The target is an RNase A-like domain-containing protein from Pandoraea pulmonicola, possibly just one domain of it, and the binder is a nanobody.

Target sequence: MSEEDLANRLATSNVSSASTFADRATAETAVSAAVNSNKPAIQSYLSGKSSGYLAIEYTSPTPVGTSLNRGATSATSVNNVRVVITKDPTMSTSYRIVTGYPYQ

Starting nanobody: QVQLVETGGGLVQAGGSLRLSCATSGFDLGLFDTGWYRQAPGKERELVASIDTFGKTYYADSVKGRFTISRDNAKNTISLEMNSLKPDDTAVYYCNIEDPGDDFRTNWGQGTQVTVSS

Here is the predicted structure of the unmutated complex.
């Protein structure tokens, strides 16, 4: 996704930054790493009584995508990944991913 | 179920004030970016004000200094205080919730009408 595409997303949304993974394979690897790095937190969340969402984070040793902050003139390469999950008893994992994105 | 309900609109004279409220349910408000949009007849919907997960705010130039967005995570509400209202502020106002990766966005609700008479 180009810097122009990120700028267009900022123009049409309320987000403070627009971000994209470098490609699908990078996104899948980054999301899997975030899940694997946070297994105890996920298990605690699933066994608890919360009906809300859980945010988990992972910092990759290499860039995973780009982010353009609102008001900035250029996008930056970023290493951080945030994944938001919710409980979902219909899934074999008992949760589903609501969203995942790289961030600065 | 993520549900958004906008309230607080009405008819007000120029120079007046209104407070819009967006009631949210079905998620943790603090995990997402939130904002208020408006759409006047025959115009595209435009972002008016936003507040991100860290509390950082943005305002459209046309409303800076007059409007204030706030978020109350405990009450699951997003508010827009509108002061010094002008006829050009007349529109239907909508709240929405999104994320930086464009993978999550709530559906547009019915909105709340704000009409500012001269």
């Amino acid at each position: 996704m180009s810097e122009e595409d990120l700028a267009n997303r900022l123009a049409t949304s309320n987000v403070s930054s627009a971000s994209t993974f470098a490609d699908r394979a990078t996104a899948e690897t980054a999301v899997s790493a975030a899940v694997n790095s946070n297994k105890p937190a996920i298990q605690s969340y699933l066994s608890g009584k919360s009906s809300g969402y859980l945010a988990i984070e992972y910092t990759s040793p290499t860039p995973v995508g780009t982010s353009l902050n609102r008001g900035a003139t250029s996008a930056t390469s970023v290493n951080n990944v945030r994944v938001v999950i919710t409980k979902d008893p219909t899934m074999s994992t008992s949760y589903r991913i609501v969203t995942g994105y790289p961030y600065q | 179920q993520v549900q958004l309900v906008e309230t607080g609109g009405g008819l007000v004279q120029a120079g007046g004030s209104l407070r819009l409220s967006c009631a949210t349910s079905g998620f943790d408000l603090g995990l997402f970016d939130t904002g208020w949009y408006r759409q006047a007849p025959g115009k595209e919907r435009e972002l008016v004000a936003s507040i991100d997960t860290f509390g950082k705010t943005y305002y459209a130039d046309s409303v800076k200094g007059r409007f204030t967005i706030s978020r109350d995570n405990a009450k699951n509400t997003i508010s827009l205080e509108m002061n010094s209202l002008k006829p050009d502020d007349t529109a239907v106002y909508y709240c929405n919730i999104e994320d930086p990766g464009d993978d999550f966005r709530t559906n547009w609700g019915q909105g709340t009408q704000v009409t500012v008479s001269s």

The site on the target includes helical Arg9 and Thr12, a loop from Ser13 to Ser16, loop residues Tyr53 and Arg70, and strands bearing Arg82 and Val98 to Tyr103. Numbering is sequential along each chain, rather than following an antibody scheme. Structures and binding verdicts alike are computed from modelled interfaces, never measured. Each candidate makes swaps in the current lead, initially the starting nanobody, and is compared with it.

What happens when Asp33→Leu, Asp52→Asn, Tyr58→Trp and Glu98→Tyr are made together?

Result: The combination is predicted to be harmful, and yields no reliable binding pose. In the current lead, Asp33 (CDR1), Asp52 (CDR2) and Glu98 (CDR3) all hydrogen-bond to the target's Ser13–Ser16 loop, while Tyr58 (CDR2) rests on target Arg70. This candidate alone cannot tell us which swap is responsible.

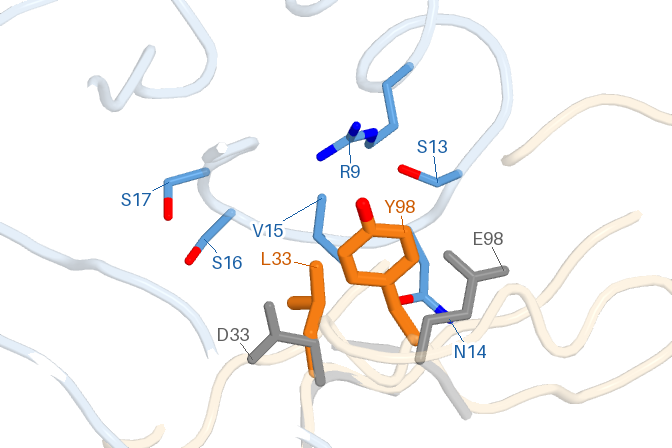
Glu98→Tyr and Asp33→Leu laid onto the earlier pose near target Ser13 to Ser16, with old side chains gray, new ones orange and target residues blue. In every panel, a dashed line is a polar contact in that particular model; the text goes by what most predictions agree on, which may be fewer bonds.

How does Tyr58→Trp fare by itself?

Result: It is predicted to be harmless, with no clear gain, so Tyr58 stays. Tryptophan lies against target Arg70 as tyrosine does, and either ring suits arginine's flat, charged end. Elsewhere, binder Phe54 reaches target Tyr103 and binder Tyr37 leaves target Ser13.

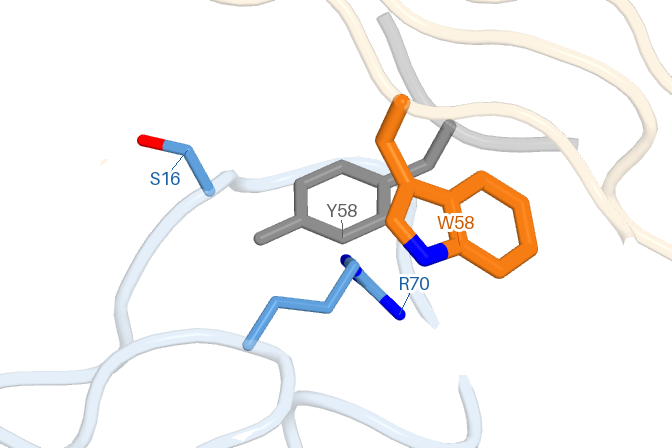
Tyr58→Trp with target Ser16 and Arg70.

And Tyr58→Gln, at the same position?

Result: This swap is predicted to be harmful. The complex can no longer be modelled with confidence. Since tryptophan is tolerated and glutamine is not, target Arg70 seems to favor an aromatic neighbor.

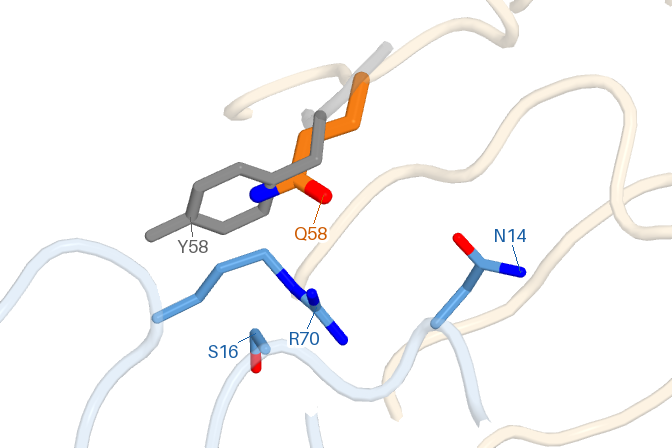
Tyr58→Gln with target Asn14, Ser16 and Arg70.

What does Glu98→Tyr do alone?

Result: It too is predicted to be harmful, leaving the pose uncertain. Glu98 sits against target Ser13 and Asn14 and hydrogen-bonds to the Asn14 backbone, a role that a bulky ring probably cannot fill. This swap could by itself account for the first candidate's outcome.

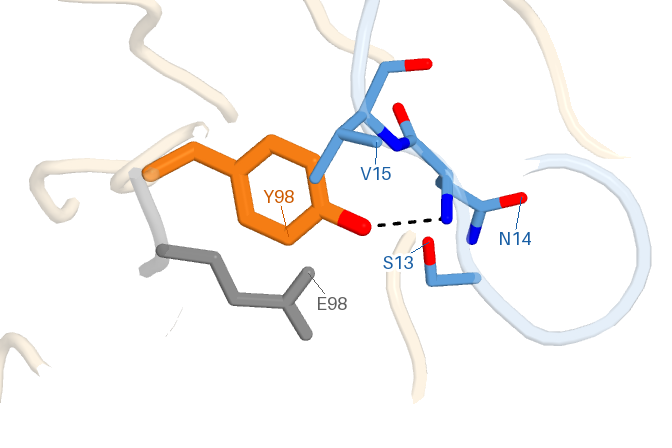
Glu98→Tyr with target Ser13, Asn14 and Val15.

What about Ser50→Thr in CDR2?

Result: Though it adds only a methyl group, the swap is predicted to be harmful. Ser50 touches target Asn14 and hydrogen-bonds to its backbone, whereas threonine gives no dependable pose. The hydroxyl remains, so the likely problem is space.

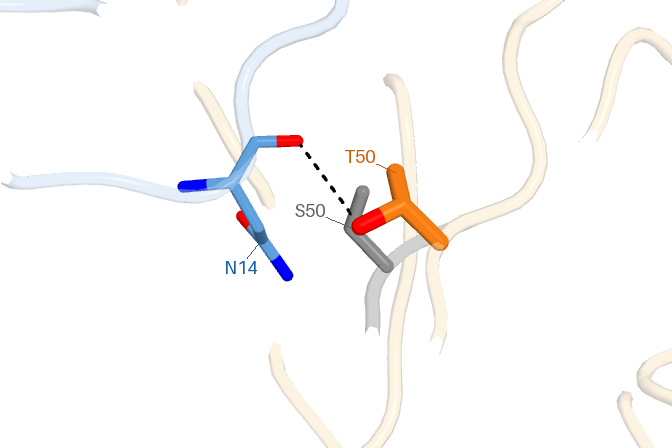
Ser50→Thr with target Asn14.

How does the interface respond to Asn96→Lys in CDR3?

Result: Lysine is predicted to be harmful, and the binder's placement becomes unclear. Asn96 hydrogen-bonds to target Asn14 through its own backbone. Lysine has the same backbone atoms, so its length or charge may be disturbing their position.

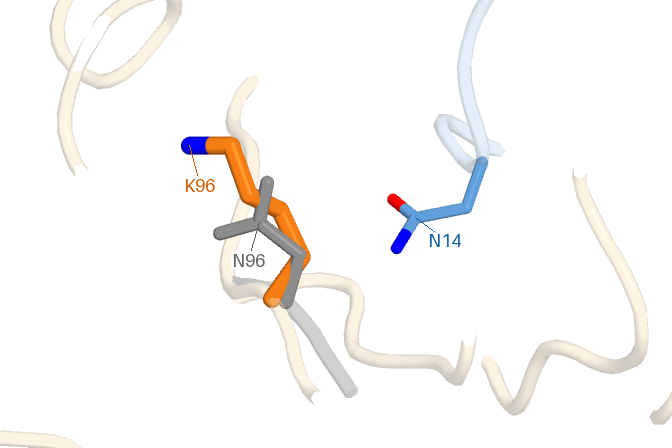
Asn96→Lys with target Asn14.

What follows from Asp33→Ser in CDR1?

Result: The swap is predicted to be helpful, and this candidate becomes the current lead. Aspartate touches target Val15 and hydrogen-bonds to the Ser16 backbone. Serine keeps the Val15 contact but bonds instead to both the backbone and side chain of target Asn14, while binder Tyr37 loses touch with target Ser13. A small hydroxyl that can both donate and accept hydrogen bonds appears to match this loop better.

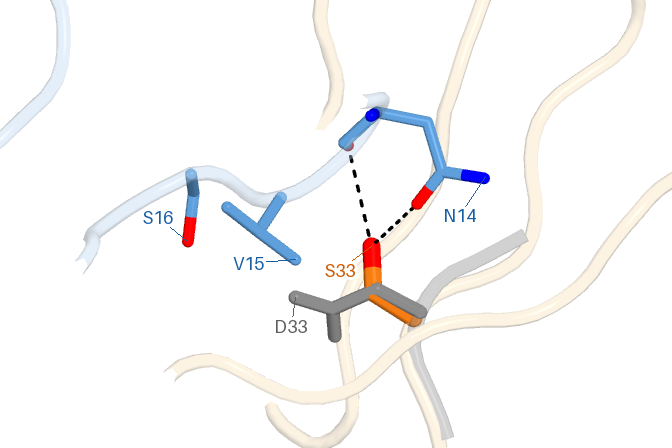
Asp33→Ser with target Asn14, Val15 and Ser16.

What does Gly35→Ser, also in CDR1, bring?

Result: It is predicted to be very harmful. Gly35 only grazes target Asn14, yet serine leaves no credible pose. Glycine may matter for the room it leaves, or for the backbone shapes it allows.

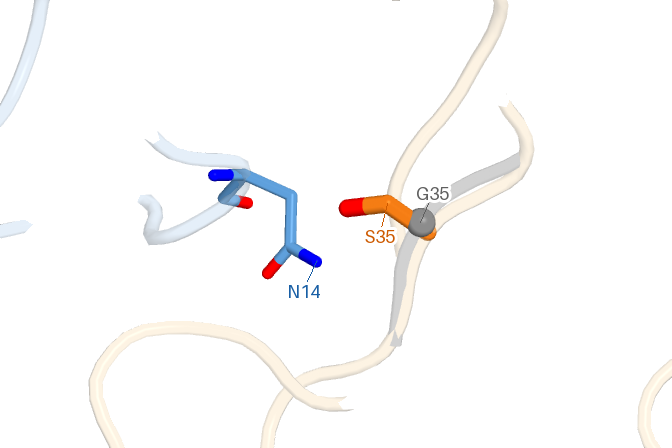
Gly35→Ser laid onto the earlier pose beside target Asn14.

Back in CDR2, what is the effect of Ser50→Asp?

Result: Aspartate is predicted to be strongly harmful. Serine's snug, hydrogen-bonded contact with target Asn14 gives way to an unresolved pose. Like threonine, aspartate is larger than serine, and it also brings a charge that may be costly to bury.

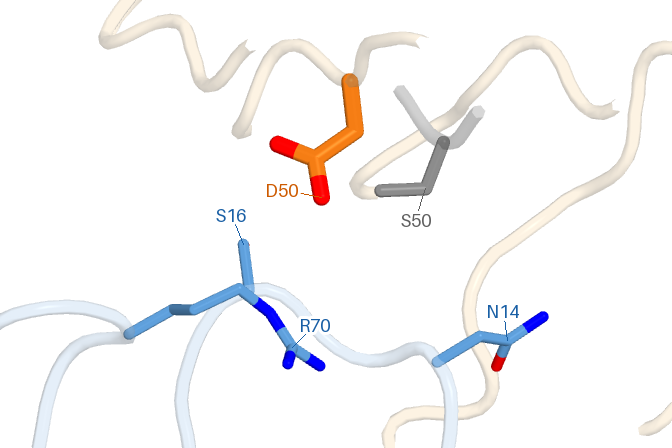
Ser50→Asp with target Asn14, Ser16 and Arg70.

How does Thr53→Ser in CDR2 turn out?

Result: It is predicted to be very helpful and is carried into the current lead. Threonine hardly reaches target Arg82, but serine hydrogen-bonds to it. Binder Phe54 also settles against Arg82, and binder Asp28 gains a hydrogen bond to the backbone of target Tyr53. Removing the methyl group may let both CDR1 and CDR2 seat more closely.

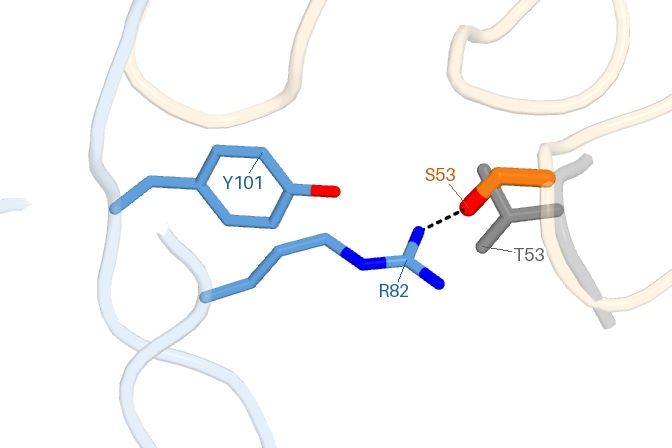
Thr53→Ser with target Arg82 and Tyr101.

What happens with Glu98→Lys?

Result: The charge reversal is predicted to be very harmful, with no trustworthy pose. Lysine cannot accept a hydrogen bond as glutamate can at the backbone of target Asn14. Together with the tyrosine result, this suggests that position 98 depends on glutamate's particular shape and carboxylate.

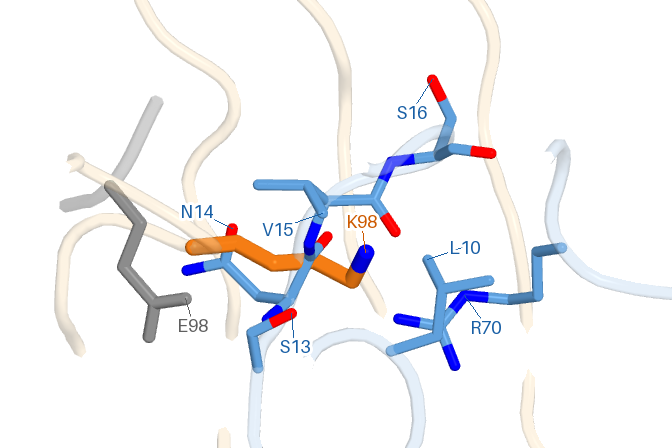
Glu98→Lys laid onto the earlier pose near target Ser13, Asn14, Val15 and Arg70.

What about Ser33→Gly, Glu98→Arg, Pro100→Ile and Gly101→Arg all at once?

Result: The set is predicted to be severely harmful, and no convincing complex emerges. It removes two side chains that hydrogen-bond to target Asn14. It also replaces Pro100, which lies on target Tyr101 and makes backbone hydrogen bonds to target Arg9 and Ser19, and adds bulk at Gly101, which skims those same residues. No single swap can be blamed, although arginine at 98 echoes the lysine candidate.

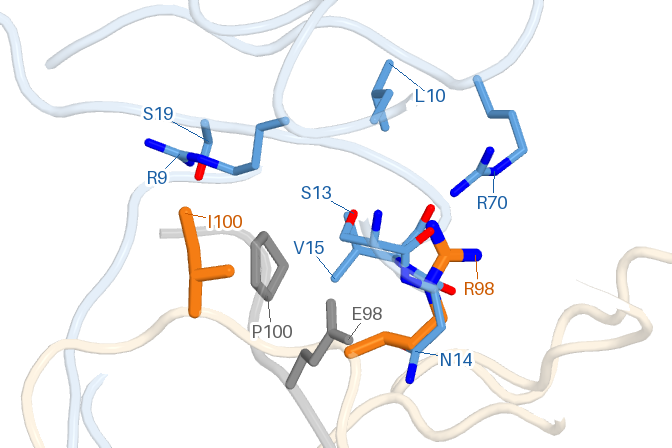
Pro100→Ile and Glu98→Arg laid onto the earlier pose near target Arg9, Ser13, Asn14 and Ser19.

How does Ser50→Asn compare?

Result: Asparagine is predicted to be very harmful. Like serine, it touches target Asn14 and hydrogen-bonds to its backbone, so the contacts do not explain the drop. All three replacements here are larger than serine, which points to size as the shared problem.

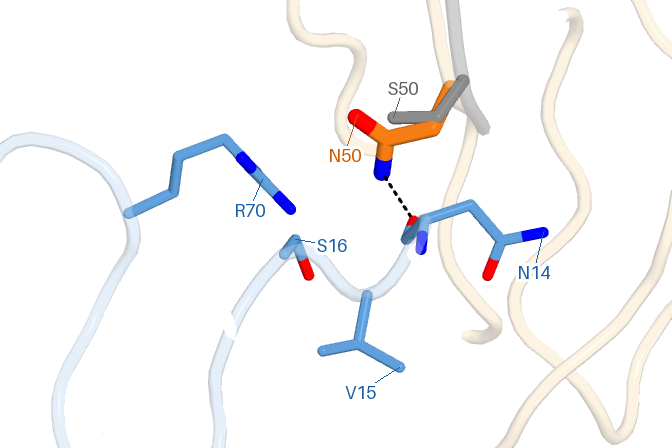
Ser50→Asn with target Asn14, Val15, Ser16 and Arg70.

What comes of Ser53→Lys?

Result: This is predicted to be highly harmful, and the pose becomes unreliable. Serine hydrogen-bonds to target Arg82, whereas lysine would put a long, positive side chain beside that positive arginine. Since even threonine does worse than serine, bulk may matter as well as charge.

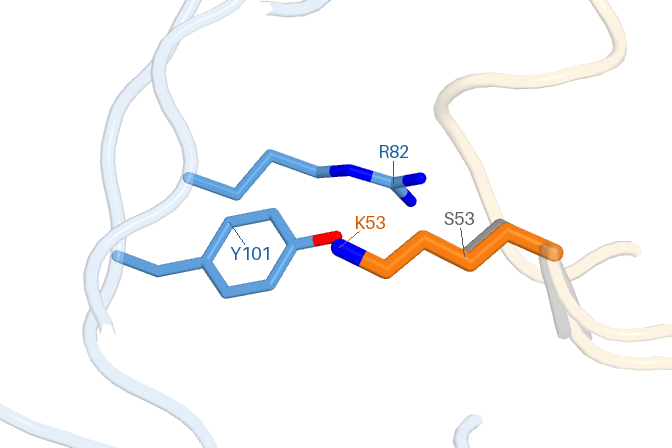
Ser53→Lys laid onto the earlier pose near target Arg82 and Tyr101.

What does Phe104→Val do in CDR3?

Result: The swap is predicted to be harmless but no real improvement, so Phe104 remains. Phenylalanine rests on target Val98, and valine on target Thr99 instead. Binder Phe32 picks up Val98, perhaps compensating, while binder Asp99 loses contact with target Tyr101.

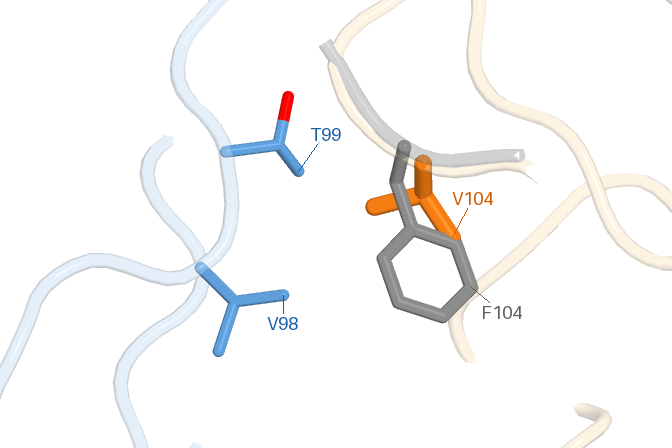
Phe104→Val with target Val98 and Thr99.

How do Asp28→Ser, Thr34→Ser, Phe54→Trp and Tyr58→Phe fare as a group?

Result: Together they are predicted to be helpful, and all enter the current lead. In CDR1, Ser28 keeps aspartate's hydrogen bond to the backbone of target Tyr53 and now leans on that residue rather than target Gly52. Position 34 still only brushes target Asn14, and binder Phe32 gains contact with target Val98.

In CDR2, Trp54 covers target Arg82 and Tyr103 as phenylalanine does, and Phe58 keeps a ring on target Arg70. The broader tryptophan ring could contribute, but the gain cannot be assigned to any one swap.

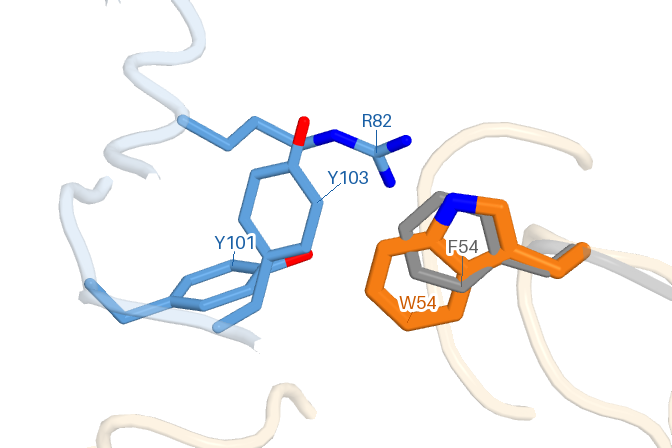
Phe54→Trp with target Arg82, Tyr101 and Tyr103.

What is the effect of Asp103→Pro in CDR3?

Result: Proline is predicted to be very harmful. Asp103 lies against target Thr99, while proline merely skims target Arg9. Neighboring Asp102 loses its salt bridge and packing with Arg9, and binder Phe32 leaves target Val98. A new backbone hydrogen bond from binder Gly101 to Arg9 does not appear to compensate. Proline's rigid backbone probably reshapes the loop.

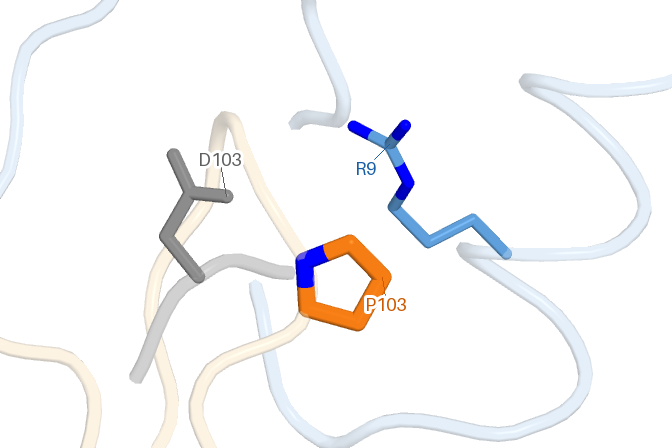
Asp103→Pro near target Arg9, with the old binder laid onto the new pose.

What happens with Ser28→Tyr in CDR1?

Result: It is predicted to be harmful. Serine's packing and hydrogen bond with target Tyr53 give way to glancing contacts with the target's Ser50 and Tyr53, and binder Phe32 loses target Val98. The ring seems too large to sit where serine and aspartate both reach the target backbone.

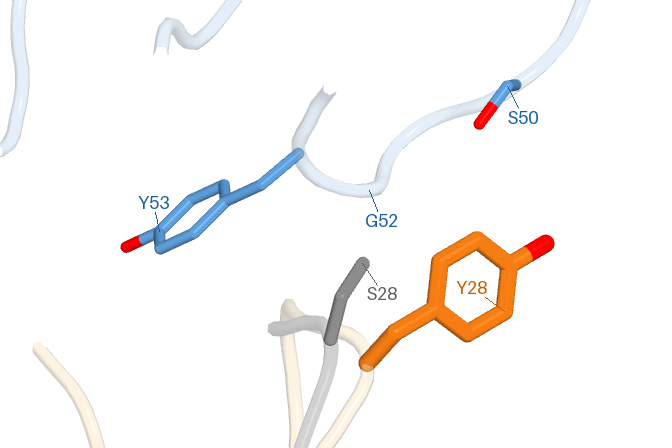
Ser28→Tyr with target Ser50, Gly52 and Tyr53.

The best design overall carries Asp28→Ser, Asp33→Ser, Thr34→Ser, Thr53→Ser, Phe54→Trp and Tyr58→Phe. It is predicted to be far better than the starting nanobody, and its interface is modelled with confidence.

Final nanobody: QVQLVETGGGLVQAGGSLRLSCATSGFSLGLFSSGWYRQAPGKERELVASIDSWGKTFYADSVKGRFTISRDNAKNTISLEMNSLKPDDTAVYYCNIEDPGDDFRTNWGQGTQVTVSS

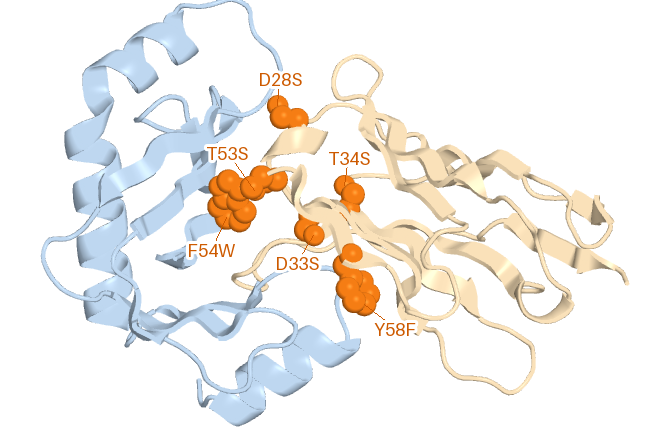
The whole final complex, with the target pale blue, the binder pale orange and side chains that differ from the start as orange spheres.

The predictions favor a close, polar fit around target Asn14, made by binder Ser33, Tyr37, Ser50, Asn96 and Glu98, with glycine kept at 35 and Asp52 bonding to nearby target Ser16. They also favor a small hydroxyl at binder position 53 facing target Arg82, and a short polar side chain at 28 reaching the backbone of target Tyr53.

Around these hydrogen bonds, the preferred models place aromatic rings: binder 54 on target Arg82 and Tyr103, binder 58 on target Arg70, and binder Phe27 and Phe32 on target Tyr53. CDR3 keeps Pro100 on target Tyr101 and Asp102 paired with target Arg9, while position 104 tolerates a smaller hydrophobic residue.

The predictions argue against enlarging binder positions 35 or 50, lysine at 53, 96 or 98, tyrosine at 28 or 98, removing the ring at 58, and proline at 103.